Side-chain requirements of a nanobody designed against a phage head-tail adapter protein

The target was a phage head-tail adapter protein from Bacillota, represented by this sequence: MSRTFDHEVTLIKNVTNYDDLGNPIKDEEKTTILCDLKSIGRSEFYNASVQNMKPEIAFVVHAFEYDNQKLVKFDGIRYSVLRTYSDDDEFIELTCERVIGND

The starting binder was a nanobody, numbered here sequentially along its chain: EVQLVESGGGVVQPGGSLRLSCAASGFIFRSHAMSWVRQAPGKGPEWVSSIEGYLGNTYYADSVKGRFTISRDNSKNTLYLQMNSLRPEDTALYYCAREFDVRTGESDKSSQGTLVTVSS

Modelled complex:
């Protein structure tokens, strides 16, 4: 089974920047990279329709493009990185969970 | 290079219809939620509608529900907005945006905009 990197995911790292007056500003460093989409849990935020589904999604990315970001964005949805797995030095799998409290 | 180029704006009478198109290039279109945003003269940006690329869910501002329809063709990298039953208050600069955040009013890429004028 070959990998296909036919999706994109945006990796997000929280950073502190400063305005012209030196005040700290919460900001985000975003990097959009190619990925292979391994799984996607359908997350429906209707109370009656949220059953036993976990809102998990997994992305496989090139390891050199990952810099320990804790958040990702895919298809307008933010996810937190729950764990990473790599059994070679080339790829890393990010297992993610949807951030609760969406708009 | 990420590019978004919109078209289809113009002048129409109240009750008329227009269809806007947004051609996307330089990124994997199907991985990104896309939105239409409008800005009336003297006002800030107002979110109009969004559509997901992978899951396909659509969302609408209350002011346009039932009148506007968002759609996309991932094979043509094109986003659409069908606007029916247009009203003078729909007059605005309309632009498409990638990954638009309704809470912050920010996107990671926006088109230049096409003017829609609804007047008798």
């Amino acid at each position: 089974m070959s990998r296909t990197f036919d999706h994109e995911v945006t990796l997000i790292k929280n950073v502190t920047n400063y305005d012209d007056l030196g005040n700290p500003i919460k900001d985000e460093e975003k990097t959009t990279i190619l990925c292979d989409l391994k799984s996607i849990g359908r997350s429906e935020f209707y109370n009656a329709s949220v059953q036993n589904m976990k809102p998990e999604i997994a992305f496989v990315v090139h390891a050199f493009e990952y810099d320990n970001q804790k958040l990702v964005k895919f298809d307008g949805i933010r996810y937190s990185v729950l764990r990473t797995y790599s059994d070679d030095d080339e790829f890393i799998e990010l297992t993610c969970e949807r951030v609760i409290g969406n708009d | 290079e990420v590019q978004l180029v919109e078209s289809g704006g113009g002048v129409v009478q109240p009750g008329g219809s227009l269809r806007l198109s947004c051609a996307a290039s330089g990124f994997i279109f199907r991985s990104h939620a896309m939105s239409w945003v409008r800005q009336a003269p003297g006002k800030g940006p107002e979110w109009v509608s969004s559509i997901e690329g992978y899951l396909g869910n659509t969302y609408y501002a209350d002011s346009v529900k039932g009148r506007f329809t968002i759609s996309r063709d991932n094979s043509k990298n094109t986003l659409y907005l069908q606007m029916n039953s247009l009203r003078p208050e729909d007059t605005a600069l309309y632009y498409c945006a990638r990954e638009f955040d309704v809470r912050t009013g920010e996107s990671d890429k926006s088109s230049q905009g096409t003017l829609v004028t609804v007047s008798s």

Nothing was tested at the bench, and all structures and changes in binding described below are computational predictions.

The first design changed binder Arg30 to Lys and was expected to be a stronger binder. The arginine had rested against target Asp6 and His7, forming a salt bridge with Asp6 and a hydrogen bond to its backbone. Lysine kept the packing and the salt bridge but gave up the hydrogen bond. A positive charge beside Asp6 was thus preserved, although the contacts did not reveal why lysine was preferred. This design became the baseline, the best sequence so far and the one on which further mutations were made.

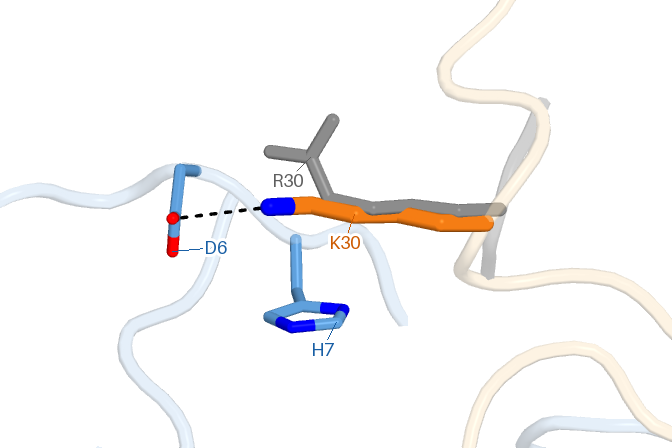
Binder Arg30 to Lys beside target Asp6 and His7, with the old side chain in gray, the new one in orange and target residues in blue. The close-ups each come from a single predicted structure, whose polar contacts are dashed; the text goes by what most predictions agree on, which may be fewer bonds.

When binder Glu52 was mutated to Gln, predicted binding was much weaker. Glu52 had lain against target Asp75, bringing like charges together, and a neutral amide of similar size would ordinarily ease that repulsion. The mutant, however, could not be placed reliably on the target, so the loss had no structural explanation. The baseline kept Glu52.

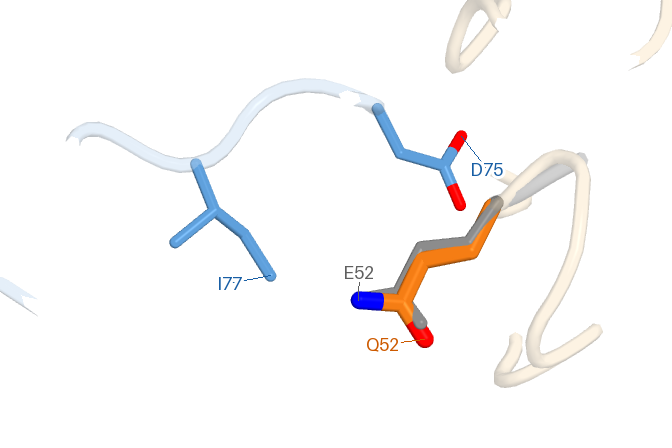
Binder Glu52 to Gln, overlaid on the earlier pose, near target Asp75 and Ile77.

Changing binder His32 to Tyr was expected to reduce affinity sharply. The histidine had both packed against target Glu8 and formed a hydrogen bond with it. Tyrosine can also donate a hydrogen bond, at the end of a longer side chain, but no dependable complex emerged to show whether it did so here. The mutation was set aside.

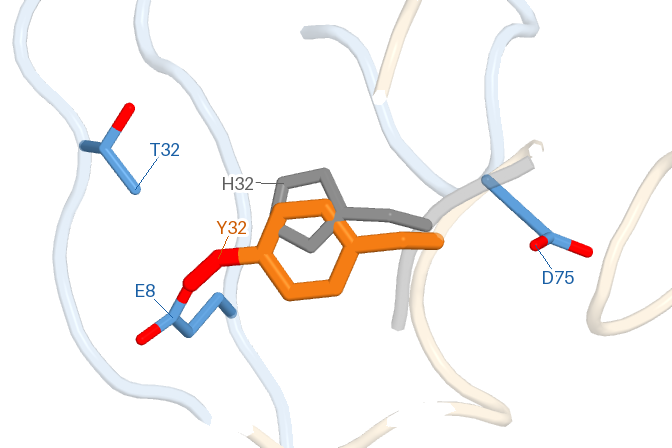
Binder His32 to Tyr, with target Glu8, Thr32 and Asp75.

The design carrying binder Ser31 to Asp was expected to be a far weaker binder. Ser31 had hydrogen-bonded to target His7 and the backbone of Glu8, packed against Glu8 and Phe74, and joined its own backbone to that of Asp75 by a hydrogen bond. With aspartate, the binding geometry became uncertain. A larger, negatively charged group was probably hard to accommodate in so close a fit between acidic target residues. Ser31 was retained.

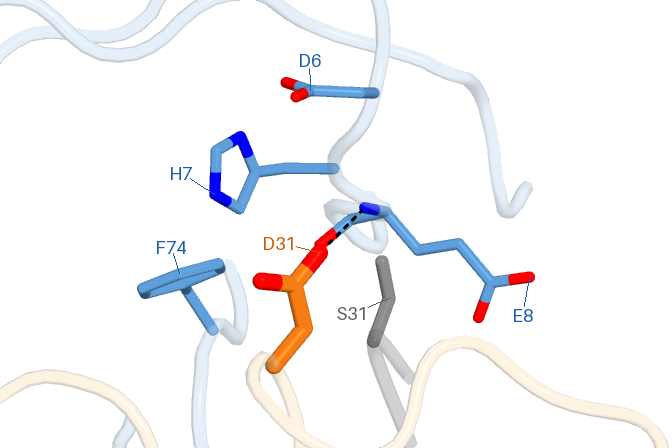
Binder Ser31 to Asp among target Asp6, His7, Glu8 and Phe74.

The next design combined binder Tyr54 to Gly, Leu55 to Phe and Arg103 to Thr, and its predicted binding was weaker. Gly54 kept a backbone hydrogen bond to target Asp75 but lost the packing of the tyrosine ring against Leu37 and Phe74. Phe55 reached target Ile57 while losing the backbone bond that leucine had made to Asp75, and Thr103 gave up the contact with target Asp103. Elsewhere, binder Glu99 exchanged its packing against target Lys73 for a salt bridge and came to lie against Gly76. Uncovering the hydrophobic patch at target Leu37 and Phe74 was a plausible cost, but the effects could not be separated. None of these mutations was kept.

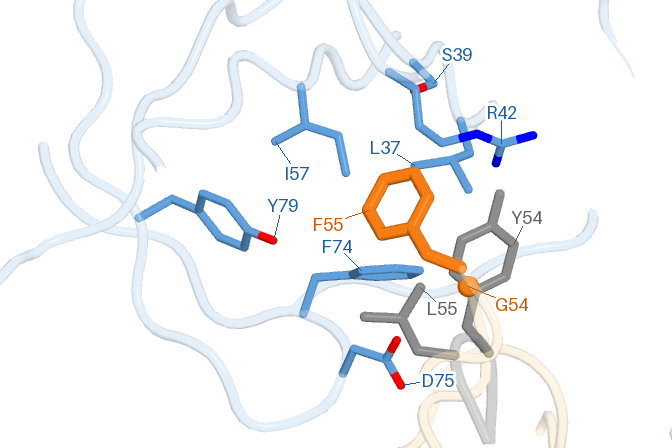
Binder Tyr54 to Gly and Leu55 to Phe, with target residues including Leu37, Ile57, Phe74 and Asp75.

A large reduction in affinity was expected from mutating binder Ile28 to Tyr. The isoleucine had nestled against target Asp6, His7 and Glu8, whereas the tyrosine variant found no convincing position on the target. This stretch may suit a compact, branched aliphatic side chain better than a flat ring. The baseline was unchanged.

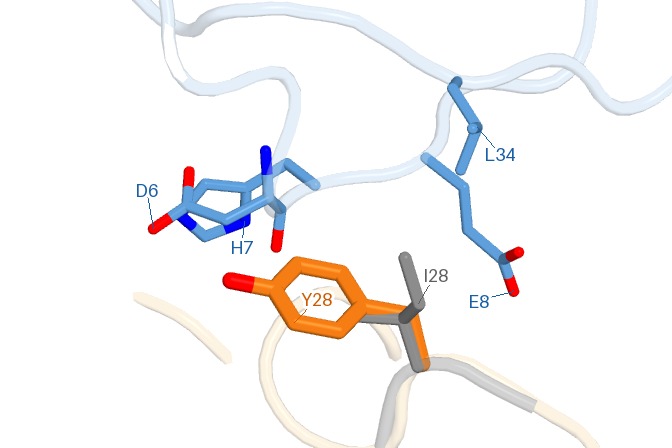
Binder Ile28 to Tyr, superimposed on the earlier pose, beside target Asp6, His7, Glu8 and Leu34.

Binder Ile28 to His, Glu52 to Tyr and Gly53 to Asn, made together, gave much weaker predicted binding. In the baseline, Ile28 had covered target Asp6 through Glu8, while Glu52 had touched target Asp75 and the backbone of Gly53 had hydrogen-bonded to it. The design therefore altered both regions at once, and without a trustworthy complex the loss could not be traced to any one mutation. It was discarded.

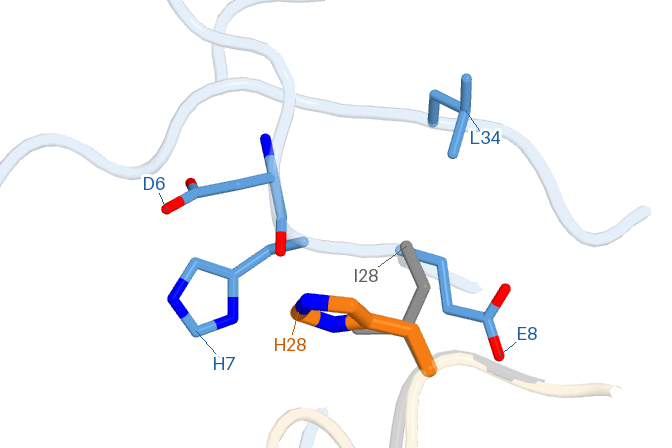
Binder Ile28 to His, laid onto the earlier pose, with target Asp6, His7, Glu8 and Leu34.

With binder Phe27 to Ile, Ile28 to Leu and Arg103 to Lys, the nanobody was expected to be a much weaker binder. Phe27 had only grazed target Glu8, Ile28 had packed along Asp6 through Glu8, and Arg103 had leaned on target Asp103. Each replacement preserved hydrophobicity or charge, yet the binding mode was no longer well defined. Side-chain shape may have mattered, though at which position was unclear. The baseline stood.

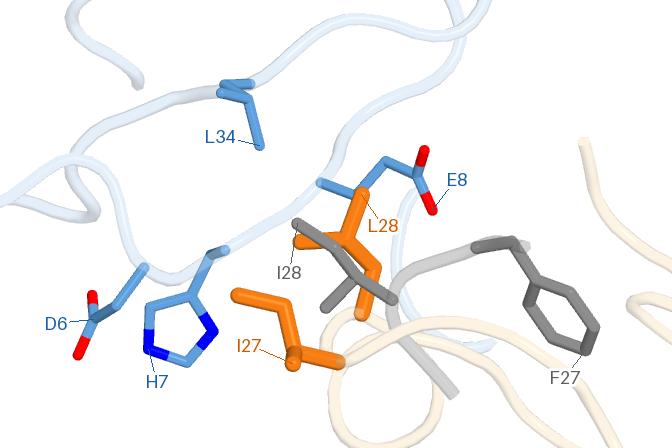
Binder Ile28 to Leu and Phe27 to Ile near target Asp6, His7, Glu8 and Leu34.

The combination of binder Phe27 to Tyr, Ser31 to Gly and Gly53 to Arg was expected to reduce affinity greatly. No reliable arrangement of the chains was obtained. Phe27 had contributed little direct contact, but glycine at 31 removed the serine hydroxyl next to target His7, and arginine added bulk where the binder backbone had met target Asp75. Either might have been disruptive, and placing a positive charge near Asp75 was not enough to compensate. The mutations were dropped.

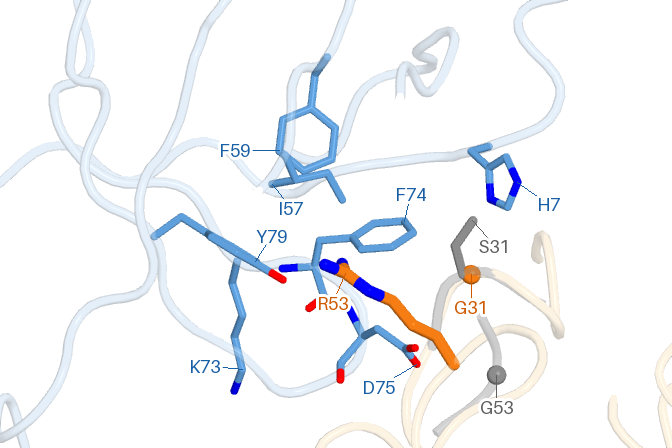
Binder Ser31 to Gly and Gly53 to Arg, overlaid on the earlier pose, with target residues including His7, Phe74 and Asp75.

Mutating binder Arg103 to Leu left predicted binding about the same. Arginine had touched Asp103, the last residue of the target sequence, and leucine made no persistent contact. Since both the charge and the contact were lost at no evident cost, this position appeared peripheral. The baseline kept Arg103.

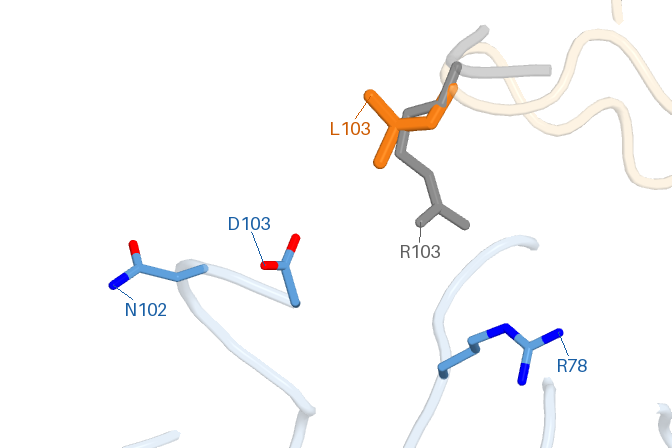
Binder Arg103 to Leu, with target Arg78, Asn102 and Asp103.

Binder His32 to Tyr, Ala33 to Glu and Thr58 to Ile were then introduced together and were expected to enhance affinity. Tyr32 packed against target Glu8 and hydrogen-bonded to it, just as histidine had. Glu33 preserved the backbone hydrogen bond to target Asp75, while its packing shifted from Asp75 to Gly76. Position 58 made no lasting contact before or after, and binder Glu99 gained a salt bridge with target Lys73. Because His32 to Tyr alone had been strongly unfavorable, one or both accompanying mutations apparently changed how it was accommodated, perhaps by adjusting how the loop sat. All three entered the baseline.

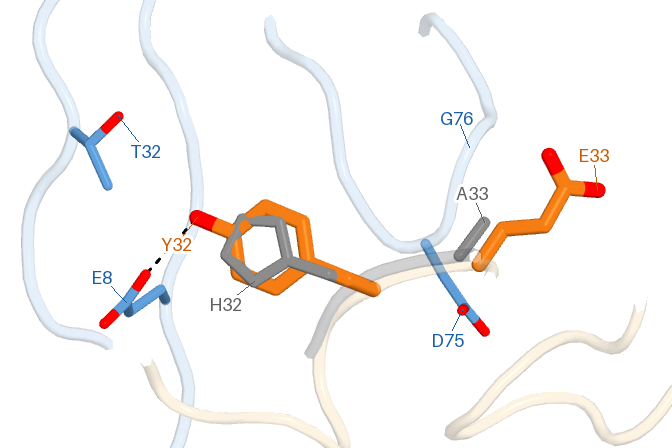
Binder His32 to Tyr and Ala33 to Glu beside target Glu8, Thr32, Asp75 and Gly76.

On this background, the design with binder Glu52 to Gln and Leu55 to His was expected to be a stronger binder. Gln52 stayed against target Asp75 without presenting a like charge. His55 kept the backbone hydrogen bond that leucine had made to Asp75, added hydrogen bonds to target Asp75 and Tyr79, and packed against Phe74, Asp75 and Ile77. Glu52 to Gln had been very costly earlier, so any benefit from removing the charge must have depended on its surroundings, possibly including the newly acidic binder residue 33. Both mutations were carried forward.

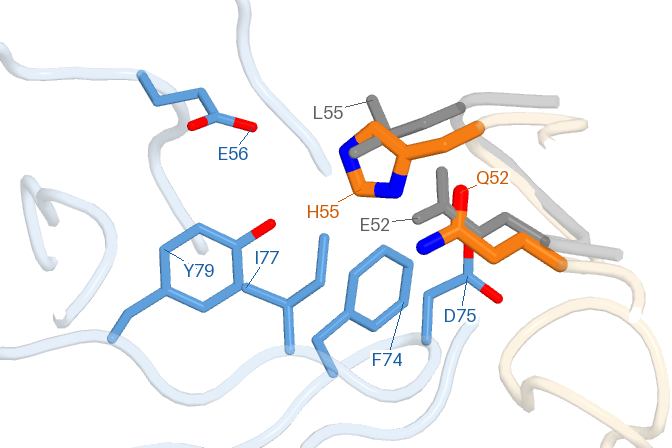
Binder Leu55 to His and Glu52 to Gln, with target Glu56, Phe74, Asp75, Ile77 and Tyr79.

Reverting binder His55 to Leu was expected to leave affinity essentially unchanged. The histidine's packing and side-chain hydrogen bonds disappeared, the backbone bond to target Asp75 survived, and binder Tyr54 picked up a contact with target His7. The additional contacts of histidine thus seemed to bring little net benefit, perhaps because polar groups must shed water to form them. By inference, Gln52 accounted for more of the preceding gain. His55 remained in the baseline.

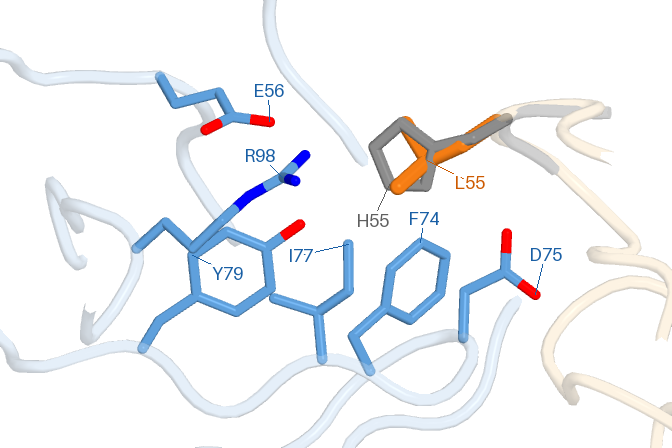
Binder His55 to Leu, with target residues including Phe74, Asp75, Ile77 and Tyr79.

For binder Lys30 to Phe, Glu33 to Gln and Glu99 to His, predicted binding was far weaker. Lys30 and Glu99 had formed salt bridges with target Asp6 and Lys73, respectively, and Glu33 had engaged target Asp75 and Gly76. The variant could not be positioned with confidence. Removing the complementary charges was a reasonable explanation, although no mutation was examined alone. The design was not adopted.

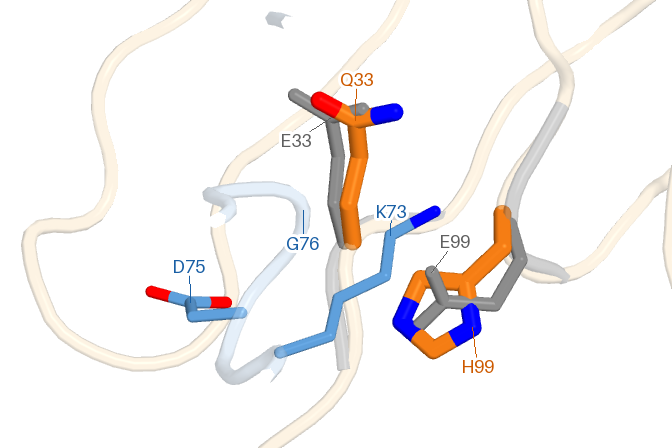
Binder Glu99 to His and Glu33 to Gln, superimposed on the earlier pose, near target Lys73, Asp75 and Gly76.

Pairing binder Tyr32 to Asn with Glu33 to Gly was expected to reduce affinity substantially. Asn32 still hydrogen-bonded to target Glu8 but no longer packed against it. Gly33 merely brushed target Asp75 and Gly76, without the earlier backbone hydrogen bond, and the salt bridge from binder Glu99 to target Lys73 was lost as well. The smaller residues probably left the loop more flexible and less closely seated. Tyr32 and Glu33 were kept.

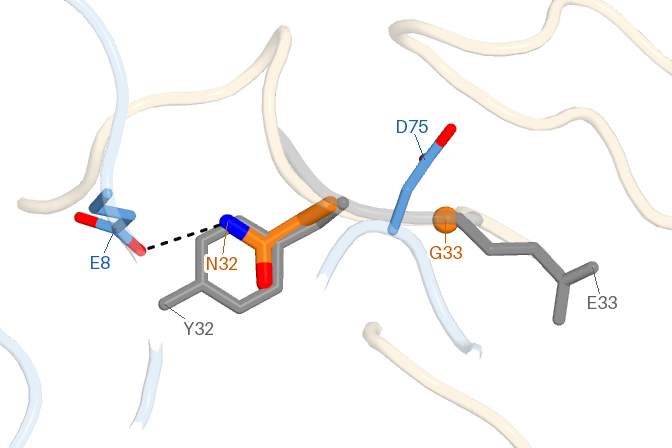
Binder Tyr32 to Asn and Glu33 to Gly beside target Glu8 and Asp75, with the old binder laid onto the new pose.

After the mutation of binder Tyr54 to Leu, the nanobody was expected to be a far weaker binder. Tyrosine had lain against target Leu37, Phe74 and Asp75, with its backbone hydrogen-bonded to Asp75, and the leucine variant yielded no credible complex. A broad aromatic ring may fit this patch particularly well. Lost surface was unlikely to be the whole explanation, however, since the earlier design containing Gly54 had suffered less, albeit in a different sequence. Tyr54 stayed.

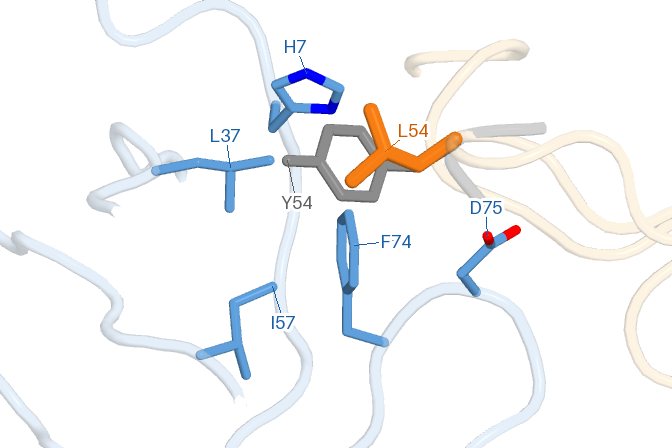
Binder Tyr54 to Leu, overlaid on the earlier pose, among target His7, Leu37, Ile57, Phe74 and Asp75.

Binder Ile28 to Leu together with Gly53 to Ile made predicted binding much weaker. Ile28 had packed along target Asp6 through Glu8 with a backbone hydrogen bond to Glu8, and Gly53 had made its backbone bond to target Asp75. Placement of the mutant was uncertain. Isoleucine restricts the backbone far more than glycine and may have hindered the approach to Asp75, but Leu28 could also have been responsible. Neither mutation was retained.

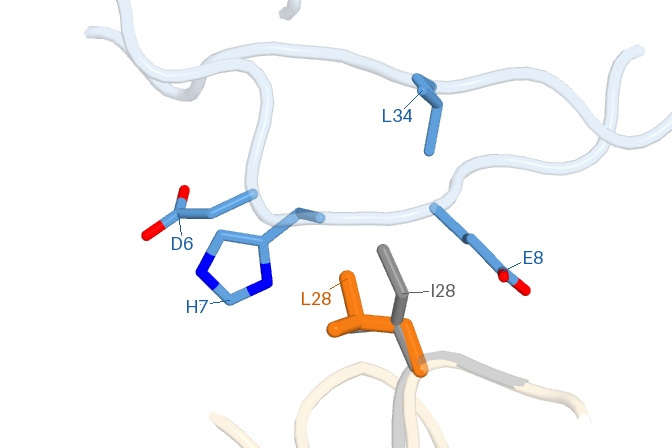
Binder Ile28 to Leu, laid onto the earlier pose, beside target Asp6, His7, Glu8 and Leu34.

On its own, binder Ile28 to His was expected to reduce affinity markedly. Histidine kept the packing against target Asp6 and Glu8 and the backbone bond to Glu8, and it added a hydrogen bond to the Asp6 backbone and a contact with Leu34. It no longer touched target His7, against which binder Ser31 now packed. These contacts did not readily explain so large a loss, although the result agreed with the tyrosine variant in suggesting that a polar ring was a poor substitute for isoleucine. Ile28 was kept.

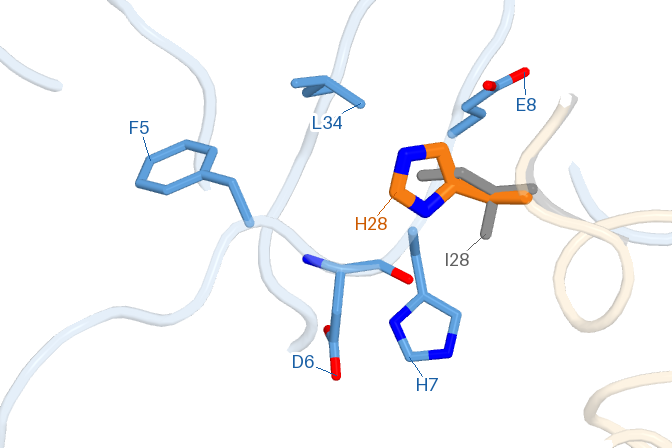
Binder Ile28 to His, with target Phe5, Asp6, His7, Glu8 and Leu34.

The best design overall carried Arg30 to Lys, His32 to Tyr, Ala33 to Glu, Glu52 to Gln, Leu55 to His and Thr58 to Ile. It was expected to be a much stronger binder than the starting nanobody, and its interface was predicted with moderate confidence. Its sequence was: EVQLVESGGGVVQPGGSLRLSCAASGFIFKSYEMSWVRQAPGKGPEWVSSIQGYHGNIYYADSVKGRFTISRDNSKNTLYLQMNSLRPEDTALYYCAREFDVRTGESDKSSQGTLVTVSS

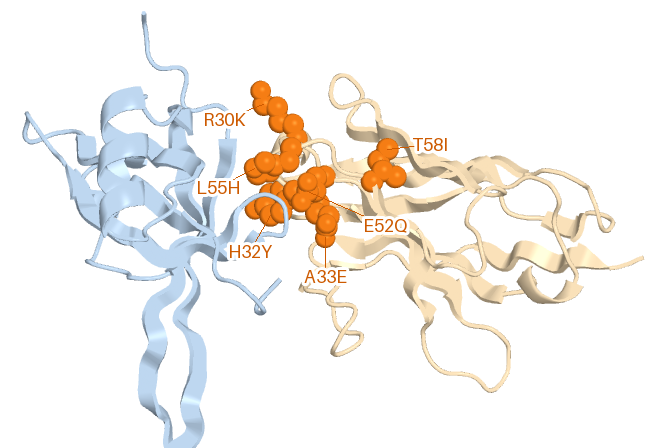
The whole final complex, with the target in pale blue, the binder in pale orange and side chains that differ from the start as orange spheres.

Taken together, the predictions favored a binder that engaged target Asp6 through Glu8 and Lys73 through Gly76. Along the first stretch, they favored branched, aliphatic Ile28, positively charged Lys30 opposite target Asp6, and small, hydrogen-bonding Ser31 beside target His7. Binder position 32 suited a ring able both to pack against target Glu8 and to hydrogen-bond with it, although tyrosine was favored only in the company of Glu33 and Ile58. Along the second stretch, target Asp75 was held by the backbones of binder residues 31, 33 and 53 to 55. The preferred designs kept glycine at 53, an aromatic Tyr54 over target Leu37 and Phe74, and an acidic Glu99 opposite target Lys73. Neutral Gln52 was favored only in the later background, while binder position 55 accepted histidine or leucine and position 103 accepted arginine or leucine.

The predictions argued against polar rings at binder position 28, aspartate at 31 and leucine at 54. Less directly, since the evidence came from combined mutations, they also disfavored enlarging Gly53, shrinking residues 32 and 33, and removing the charges at 30 and 99. Added contacts alone were an unreliable guide to predicted affinity, and a mutation disfavored in one sequence could be worth revisiting once its neighbors had changed.